The target is a CoA-binding domain-containing protein from Bacteroidota. The site lies across two helical stretches, a strand and the neighbouring loops, and the binder is a 122-residue nanobody.

Target sequence: MKKKTLVLGASLKPNRYSNIAINRLVSNNQPTVAIGLREGTVNGVTIEKEQVDFKDIDTVTLYLGAKHQPEYYEYIVSLNPKRVIFNPGTENPEFYKILKANNIEVDLACTLVMLATNQY

Starting nanobody: EVQLVESGGRLVRTGGSLRLSCAASGRTPDIAIIGWFRQAPGKEREVVAAIYADNGATWHADFVKGRFTISRDNAKNTVYLQMNSLKPEDTAVYYCAAINFDTVTGSKTIYWGQGTQVTVSS

Predicted complex (target, then binder):
């Protein structure tokens, strides 16, 4: 089943978990879009600097620490994803409340493990 | 090639505690994630907990939250699973796994241990 995914906090650096996540999403045949601080391309996916109004986002996977998340609250809600994945180190109870109030699933998970084990 | 050896699995009573260890040895590629998995009889293998190799951030499955804790001792190249408040449903073979992702090809490789049996009696 295809789950169009926004990688938020994307990096061009190959050793960063968000960079690895883009590669694994593409290898898993998931439609992938990305937002990060530096424009570029990872495995055919363009990293956008701006809050692009992406359509039909199923999943947002966060690679941003909690203190960097508030500027994205309204944006992520506006995308109306089915779920937001909080990867290890990105936990943010304040954001869980906002997402739940907007009927968006909060998933405290590891995207890379889910992809590696066919649980995505 | 990395080799993983689990230890510590045994029979324990409901409500008991147990600590599993996973020692890594051999030639190690860049391991991105180390995790604990379990497989109960007749069920699929499922992830229990994971730790990022580079920064130590951890994750735990909902069914073990508050009861199990993954940790790592970098000096000993060992990852642990502290298991408290054990239930009969926790009975399974527990596997340590190391996951590598090739930064050029994107290929994943999972290195599995042999497994250690945990049995929780009522």
């Amino acid at each position: 089943m295809k789950k169009k995914t926004l990688v938020l906090g994307a990096s061009l650096k190959p050793n960063r978990y968000s960079n690895i996540a883009i590669n694994r999403l593409v290898s898993n045949n998931q439609p992938t879009v990305a937002i990060g601080l530096r424009e570029g391309t990872v495995n055919g996916v363009t990293i956008e600097k701006e809050q692009v109004d992406f359509k039909d986002i199923d999943t947002v996977t966060l690679y941003l620490g909690a203190k960097h998340q508030p500027e994205y609250y309204e944006y992520i809600v506006s995308l109306n994803p089915k779920r937001v994945i909080f990867n290890p180190g990105t936990e943010n109870p304040e954001f869980y409340k906002i997402l739940k109030a907007n009927n968006i699933e909060v998933d405290l998970a590891c995207t890379l493990v889910m992809l590696a084990t066919n649980q995505y | 090639e990395v080799q993983l050896v689990e230890s510590g699995g045994r029979l324990v009573r409901t409500g008991g505690s147990l600590r599993l260890s996973c020692a890594a040895s051999g030639r190690t590629p860049d391991i991105a994630i180390i995790g604990w998995f379990r497989q109960a009889p007749g069920k699929e293998r499922e992830v229990v907990a994971a730790i990022y190799a580079d920064n130590g951030a951890t994750w735990h499955a909902d069914f073990v939250k508050g009861r199990f804790t993954i940790s790592r001792d970098n000096a000993k190249n060992t990852v642990y699973l502290q298991m408290n408040s054990l239930k009969p449903e926790d009975t399974a073979v527990y596997y340590c796994a190391a996951i590598n992702f090739d930064t050029v090809t994107g290929s994943k490789t999972i290195y599995w241990g042999q497994g250690t049996q945990v049995t929780v009696s009522s």

Numbering runs sequentially along each chain, not by an antibody scheme. All structures and outcomes here are model predictions, untested by experiment. Each trial edits the parent sequence, meaning the best design so far, and edits always refer to the binder.

Would Y52E change how the nanobody binds? Yes, it is predicted to bind far more weakly. In CDR2, Y52 rests against target Y17, P88 and C110. Glutamate puts a charge in this largely nonpolar spot, a likely reason the variant cannot be placed reliably on the target.

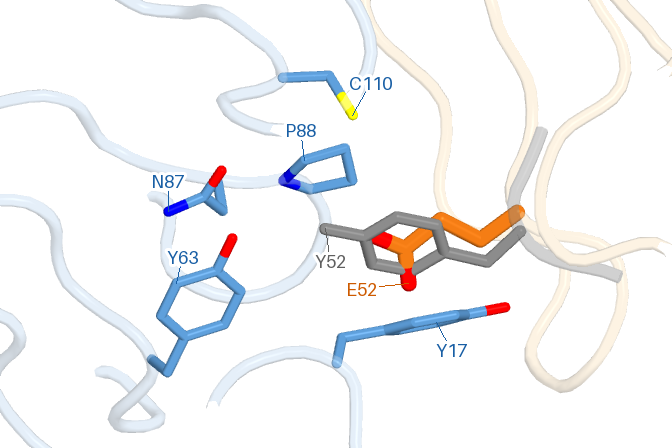
Y52E beside target Y17, P88 and C110, with the old side chain gray, the new one orange and target residues blue. Only one of the repeated predictions is pictured each time, with dashes for its possible hydrogen bonds; the text counts only contacts that most of the models share.

Should W59E/G106D be avoided? Yes, predicted binding drops sharply. W59 in CDR2 lies against target L108 and A109 and hydrogen-bonds to the former's backbone, while the backbone of G106 in CDR3 bonds to target R24. No dependable complex emerges, and either edit could be responsible.

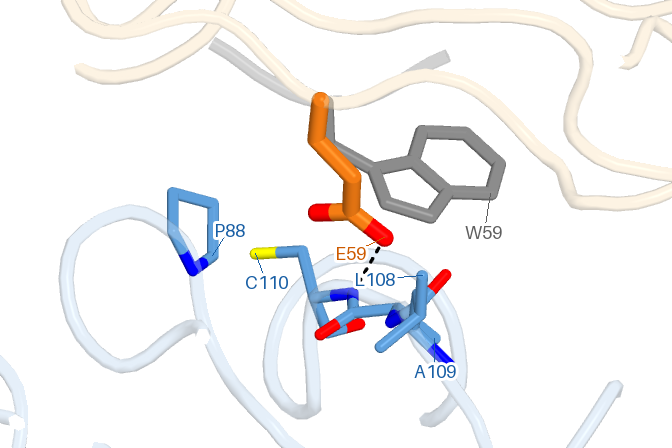
W59E beside target P88, L108, A109 and C110.

Is binding stronger or weaker with D54G? Weaker, in the model. Glycine keeps this CDR2 position's backbone hydrogen bond to target Y17 but loses the side-chain bond and packing, which suggests that a side chain is useful here.

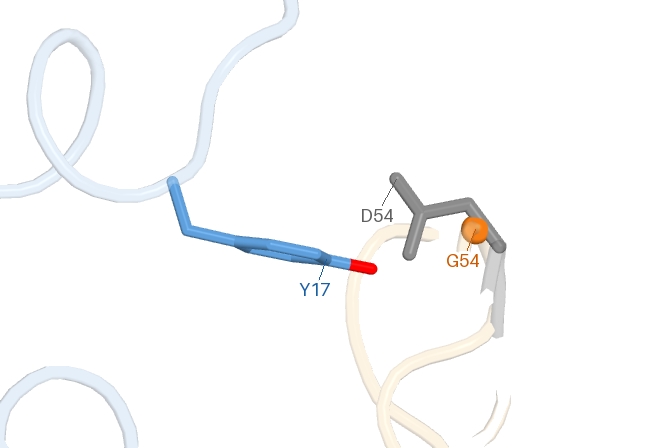
D54G beside target Y17.

How does K108Q compare with the parent sequence? It is predicted to do better and is carried forward. K108 in CDR3 holds a positive charge near target R24, also positive. Neutral glutamine still contacts target R24 and A116, so relief from repulsion probably outweighs the lost hydrogen bond to the latter's backbone.

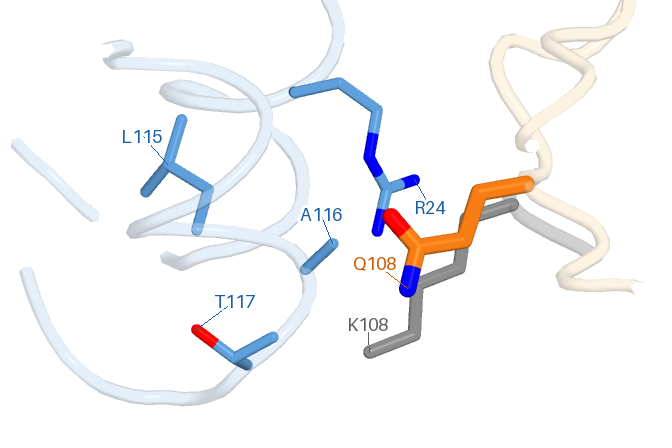
K108Q beside target R24, A116 and T117.

Would I33V/Q108D make any difference? Yes, binding is expected to weaken. In CDR1, I33 touches target L112 and V113, whereas the shorter valine reaches only the latter. Binder D108 gains a salt bridge with target R24, but binder A32, A53 and D54 lose their backbone bonds to target Y17. The salt bridge and other new contacts apparently cannot compensate.

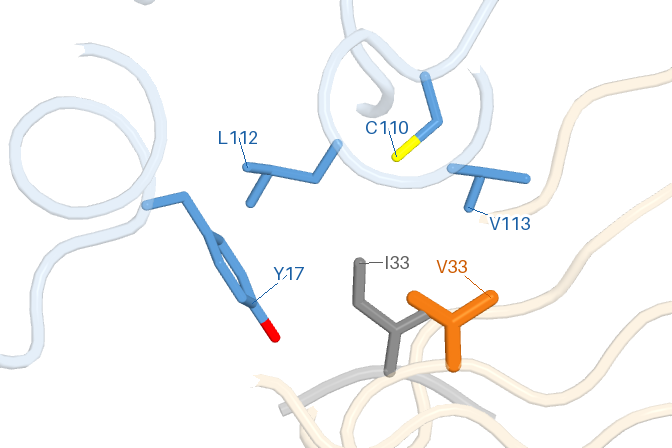
I33V beside target Y17, L112 and V113.

Is I99W an edit to avoid? Yes, computed binding falls. I99 in CDR3 only grazes target V113, while tryptophan presses against target V113 and A116. The added contact does not explain the decline.

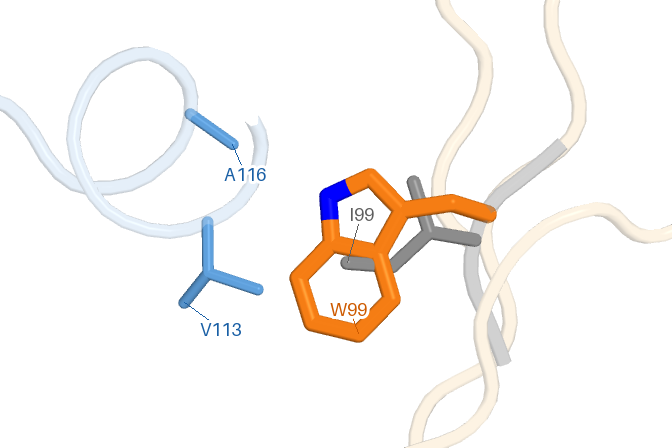
I99W beside target V113 and A116.

Which word fits binding with Y52K/A57G, stronger or weaker? Weaker, by a wide predicted margin. These CDR2 edits remove the ring lying against target Y17, P88 and C110 and the methyl group beside target P88. Both losses may matter, but the model finds no convincing arrangement to inspect.

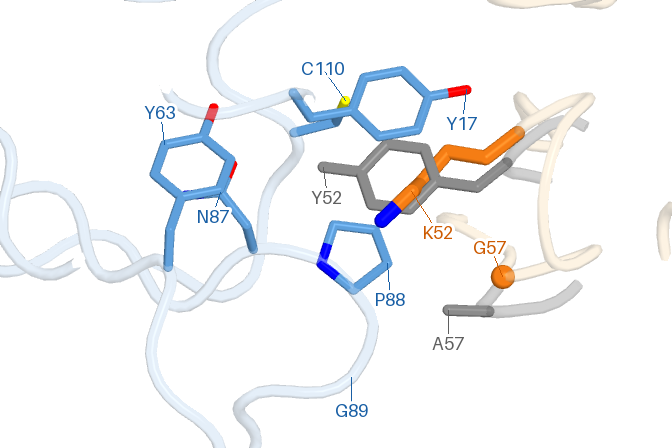
Y52K/A57G beside target Y17, P88, G89 and C110.

How does I33L/T58L measure up to the parent sequence? It is predicted to fall far short. Binder I33 sits against target L112 and V113, while T58 in CDR2 merely brushes target P88 and E91. Leucine's different branching may fit poorly, but the variant's placement is uncertain and the edits cannot be separated.

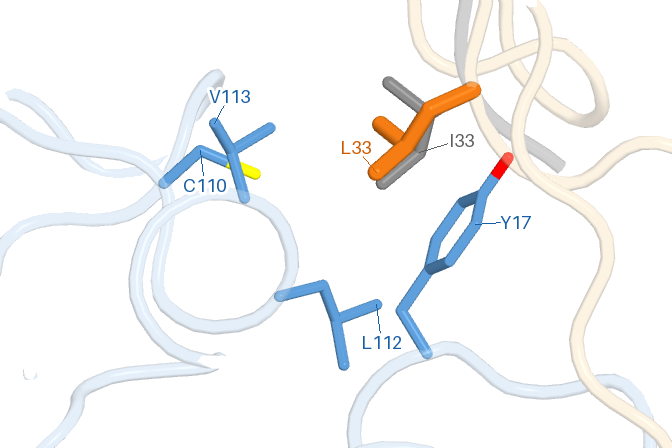
I33L beside target Y17, L112 and V113.

Would Y52V alter binding? Yes, the modelled binding is much weaker. Valine still touches target Y17 and P88 but no longer target C110, and binder A53 loses its backbone bond to target Y17. Being hydrophobic seems insufficient at binder position 52; tyrosine's size and shape probably count too.

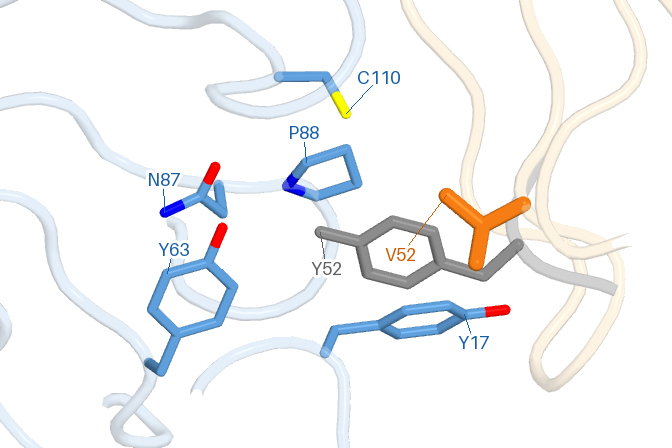
Y52V beside target Y17, P88 and C110.

Should a designer steer clear of A57M/G106E/S107Y? Yes, predicted binding falls steeply. Binder M57 adds target G89 to the existing contact with target P88, but binder E106 trades a backbone bond to target R24 for contact with target N23. In CDR3, S107 skims target R24, whereas Y107 finds no steady partner. Binder A53 also loses its bond to target Y17, so disrupted backbone bonding may contribute.

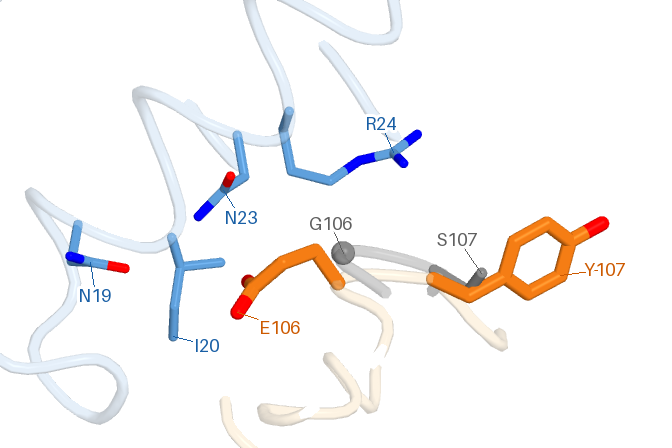
G106E/S107Y beside target I20, N23 and R24.

Does Y52M/F101P/S107Y make binding stronger or weaker? Far weaker, the model predicts, with no trustworthy placement. Besides replacing binder Y52 and the peripheral S107, it removes F101, a CDR3 ring nestled against target I20, R24 and L112. Losing two aromatic contacts is a plausible cause, and proline may also distort the loop.

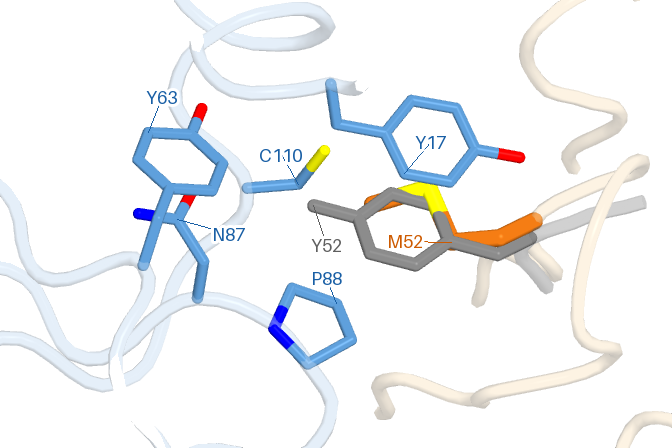
Y52M beside target Y17, P88 and C110.

How does D54E/T58I/W59M fare against the parent sequence? It is expected to outperform it, and all three edits are kept. Binder E54 retains the backbone bond and packing with target Y17 but drops the side-chain bond, and binder position 58 stays marginal. Flexible M59 keeps contact with target P88 and A109 while giving up target L108. Elsewhere, binder Y52 leaves target C110, and binder Q108 gains a hydrogen bond to target R24. A small resettling of the interface may explain the gain, though no single edit can be credited.

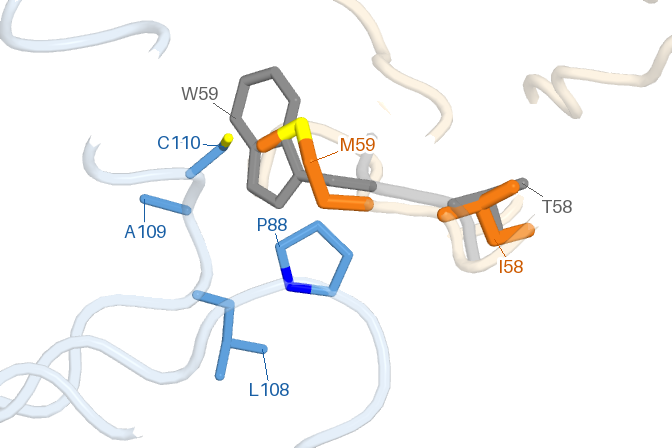
T58I/W59M beside target P88, L108 and A109.

Is A53V/I99R/S107N best avoided? Yes, computed binding drops greatly. The backbone of A53 in CDR2 bonds to target Y17, while binder I99 lightly touches target V113 and A116, and binder S107 grazes target R24. Arginine may be unwelcome on that nonpolar patch, or valine may crowd CDR2, but without a reliable complex these remain guesses.

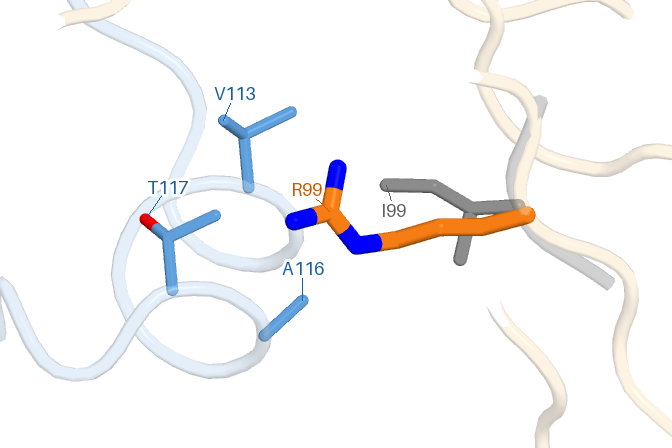
I99R beside target V113, A116 and T117, with the variant laid onto the earlier design's pose.

Would Y52F/I58T/S107V bind any differently? Yes, far more weakly by prediction, and with no settled position on the target. Phenylalanine keeps the ring that meets target Y17 and P88 but lacks the hydroxyl. Since binder positions 58 and 107 hardly reach the target, that hydroxyl is a suspect, though this trial does not isolate it.

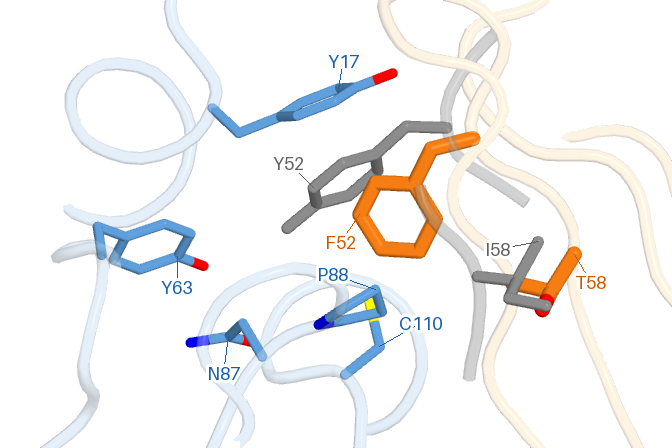
Y52F/I58T beside target Y17, Y63, N87 and P88.

Should E54D/M59W/S107T be passed over? Yes, modelled binding declines. Binder D54 and W59 recover their hydrogen bonds to target Y17 and L108, while binder T107 makes no lasting contact. However, binder Q108 loses its bond to target R24, and binder F37 and I110 lose target V113 and A116, respectively. Those contacts may be worth more than the restored ones.

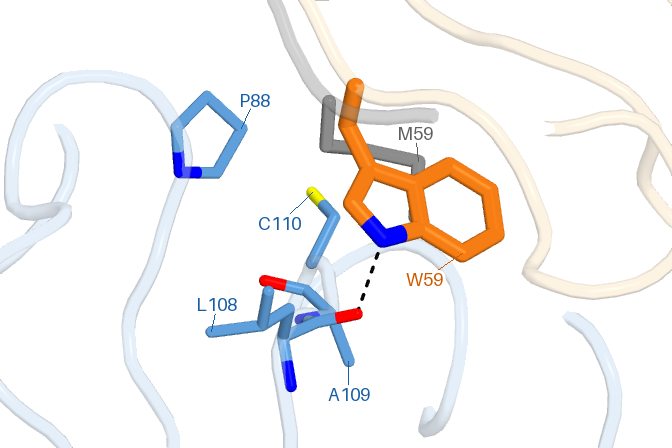
M59W beside target P88, L108 and A109.

Is binding with Y52L/T103E stronger or weaker? Much weaker, as computed. Leucine still meets target Y17 and P88, but in CDR3, T103's packing against target P14 gives way to glancing contact with target P14 and N15. The bond from binder Q108 to target R24 disappears, as does binder I110's contact with target A116. Either edit could be loosening CDR3's fit.

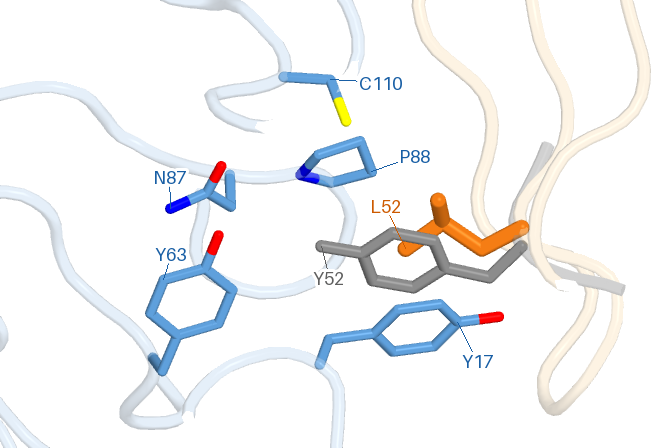
Y52L beside target Y17, P88 and C110.

How does I31H/I58T stand against the parent sequence? It is predicted to surpass it, and both edits are kept. In CDR1, I31 has no stable contact, whereas H31 lies against target Y17 and I20 and makes a backbone hydrogen bond to the former. Binder I33 exchanges target V113 for target Y17, and binder I99 settles against target V113 and A116. Binder T58 stays peripheral, so histidine seems the likelier contributor, although it is not tested alone.

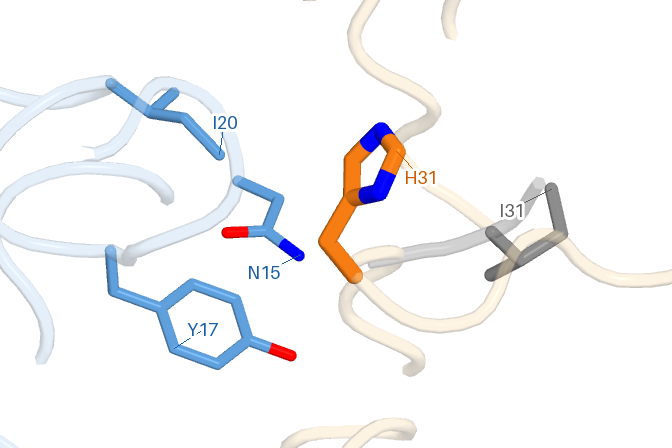
I31H beside target N15, Y17 and I20, with the old binder laid onto the new pose.

This variant is the best design overall. It differs from the start by I31H/D54E/W59M/K108Q and is predicted to bind far better.

Final nanobody: EVQLVESGGRLVRTGGSLRLSCAASGRTPDHAIIGWFRQAPGKEREVVAAIYAENGATMHADFVKGRFTISRDNAKNTVYLQMNSLKPEDTAVYYCAAINFDTVTGSQTIYWGQGTQVTVSS

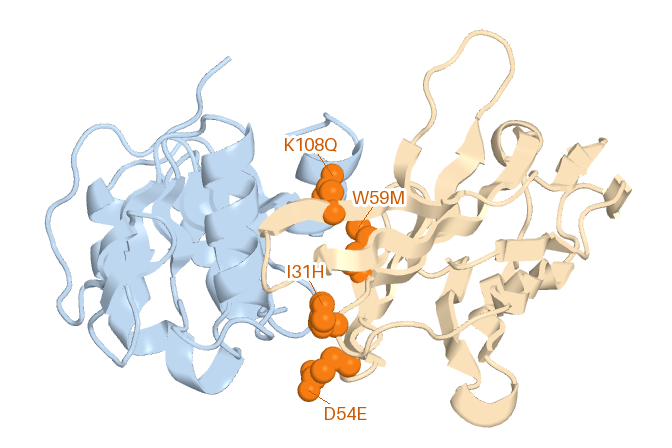
The final complex, with the target pale blue, the binder pale orange and side chains that differ from the start as orange spheres.

The predictions favor a binder that surrounds target Y17, with backbone hydrogen bonds from binder positions 31, 32, 53 and 54 and a tyrosine at 52 against target Y17 and P88. Every variant replacing that tyrosine fares far worse. In the combinations tried, histidine suits binder position 31, glutamate 54 and methionine 59.

They also favor nonpolar cover for the target helix spanning L112 to T117, supplied by binder I33, I99, F101 and I110 and framework residues F37 and V47. Near target R24, they prefer neutral, polar glutamine at binder position 108, with glycine retained at 106. They argue against lysine at 108, tryptophan at 99 and glycine at 54, and against gaining a salt bridge or extra packing at the cost of backbone bonds to target Y17.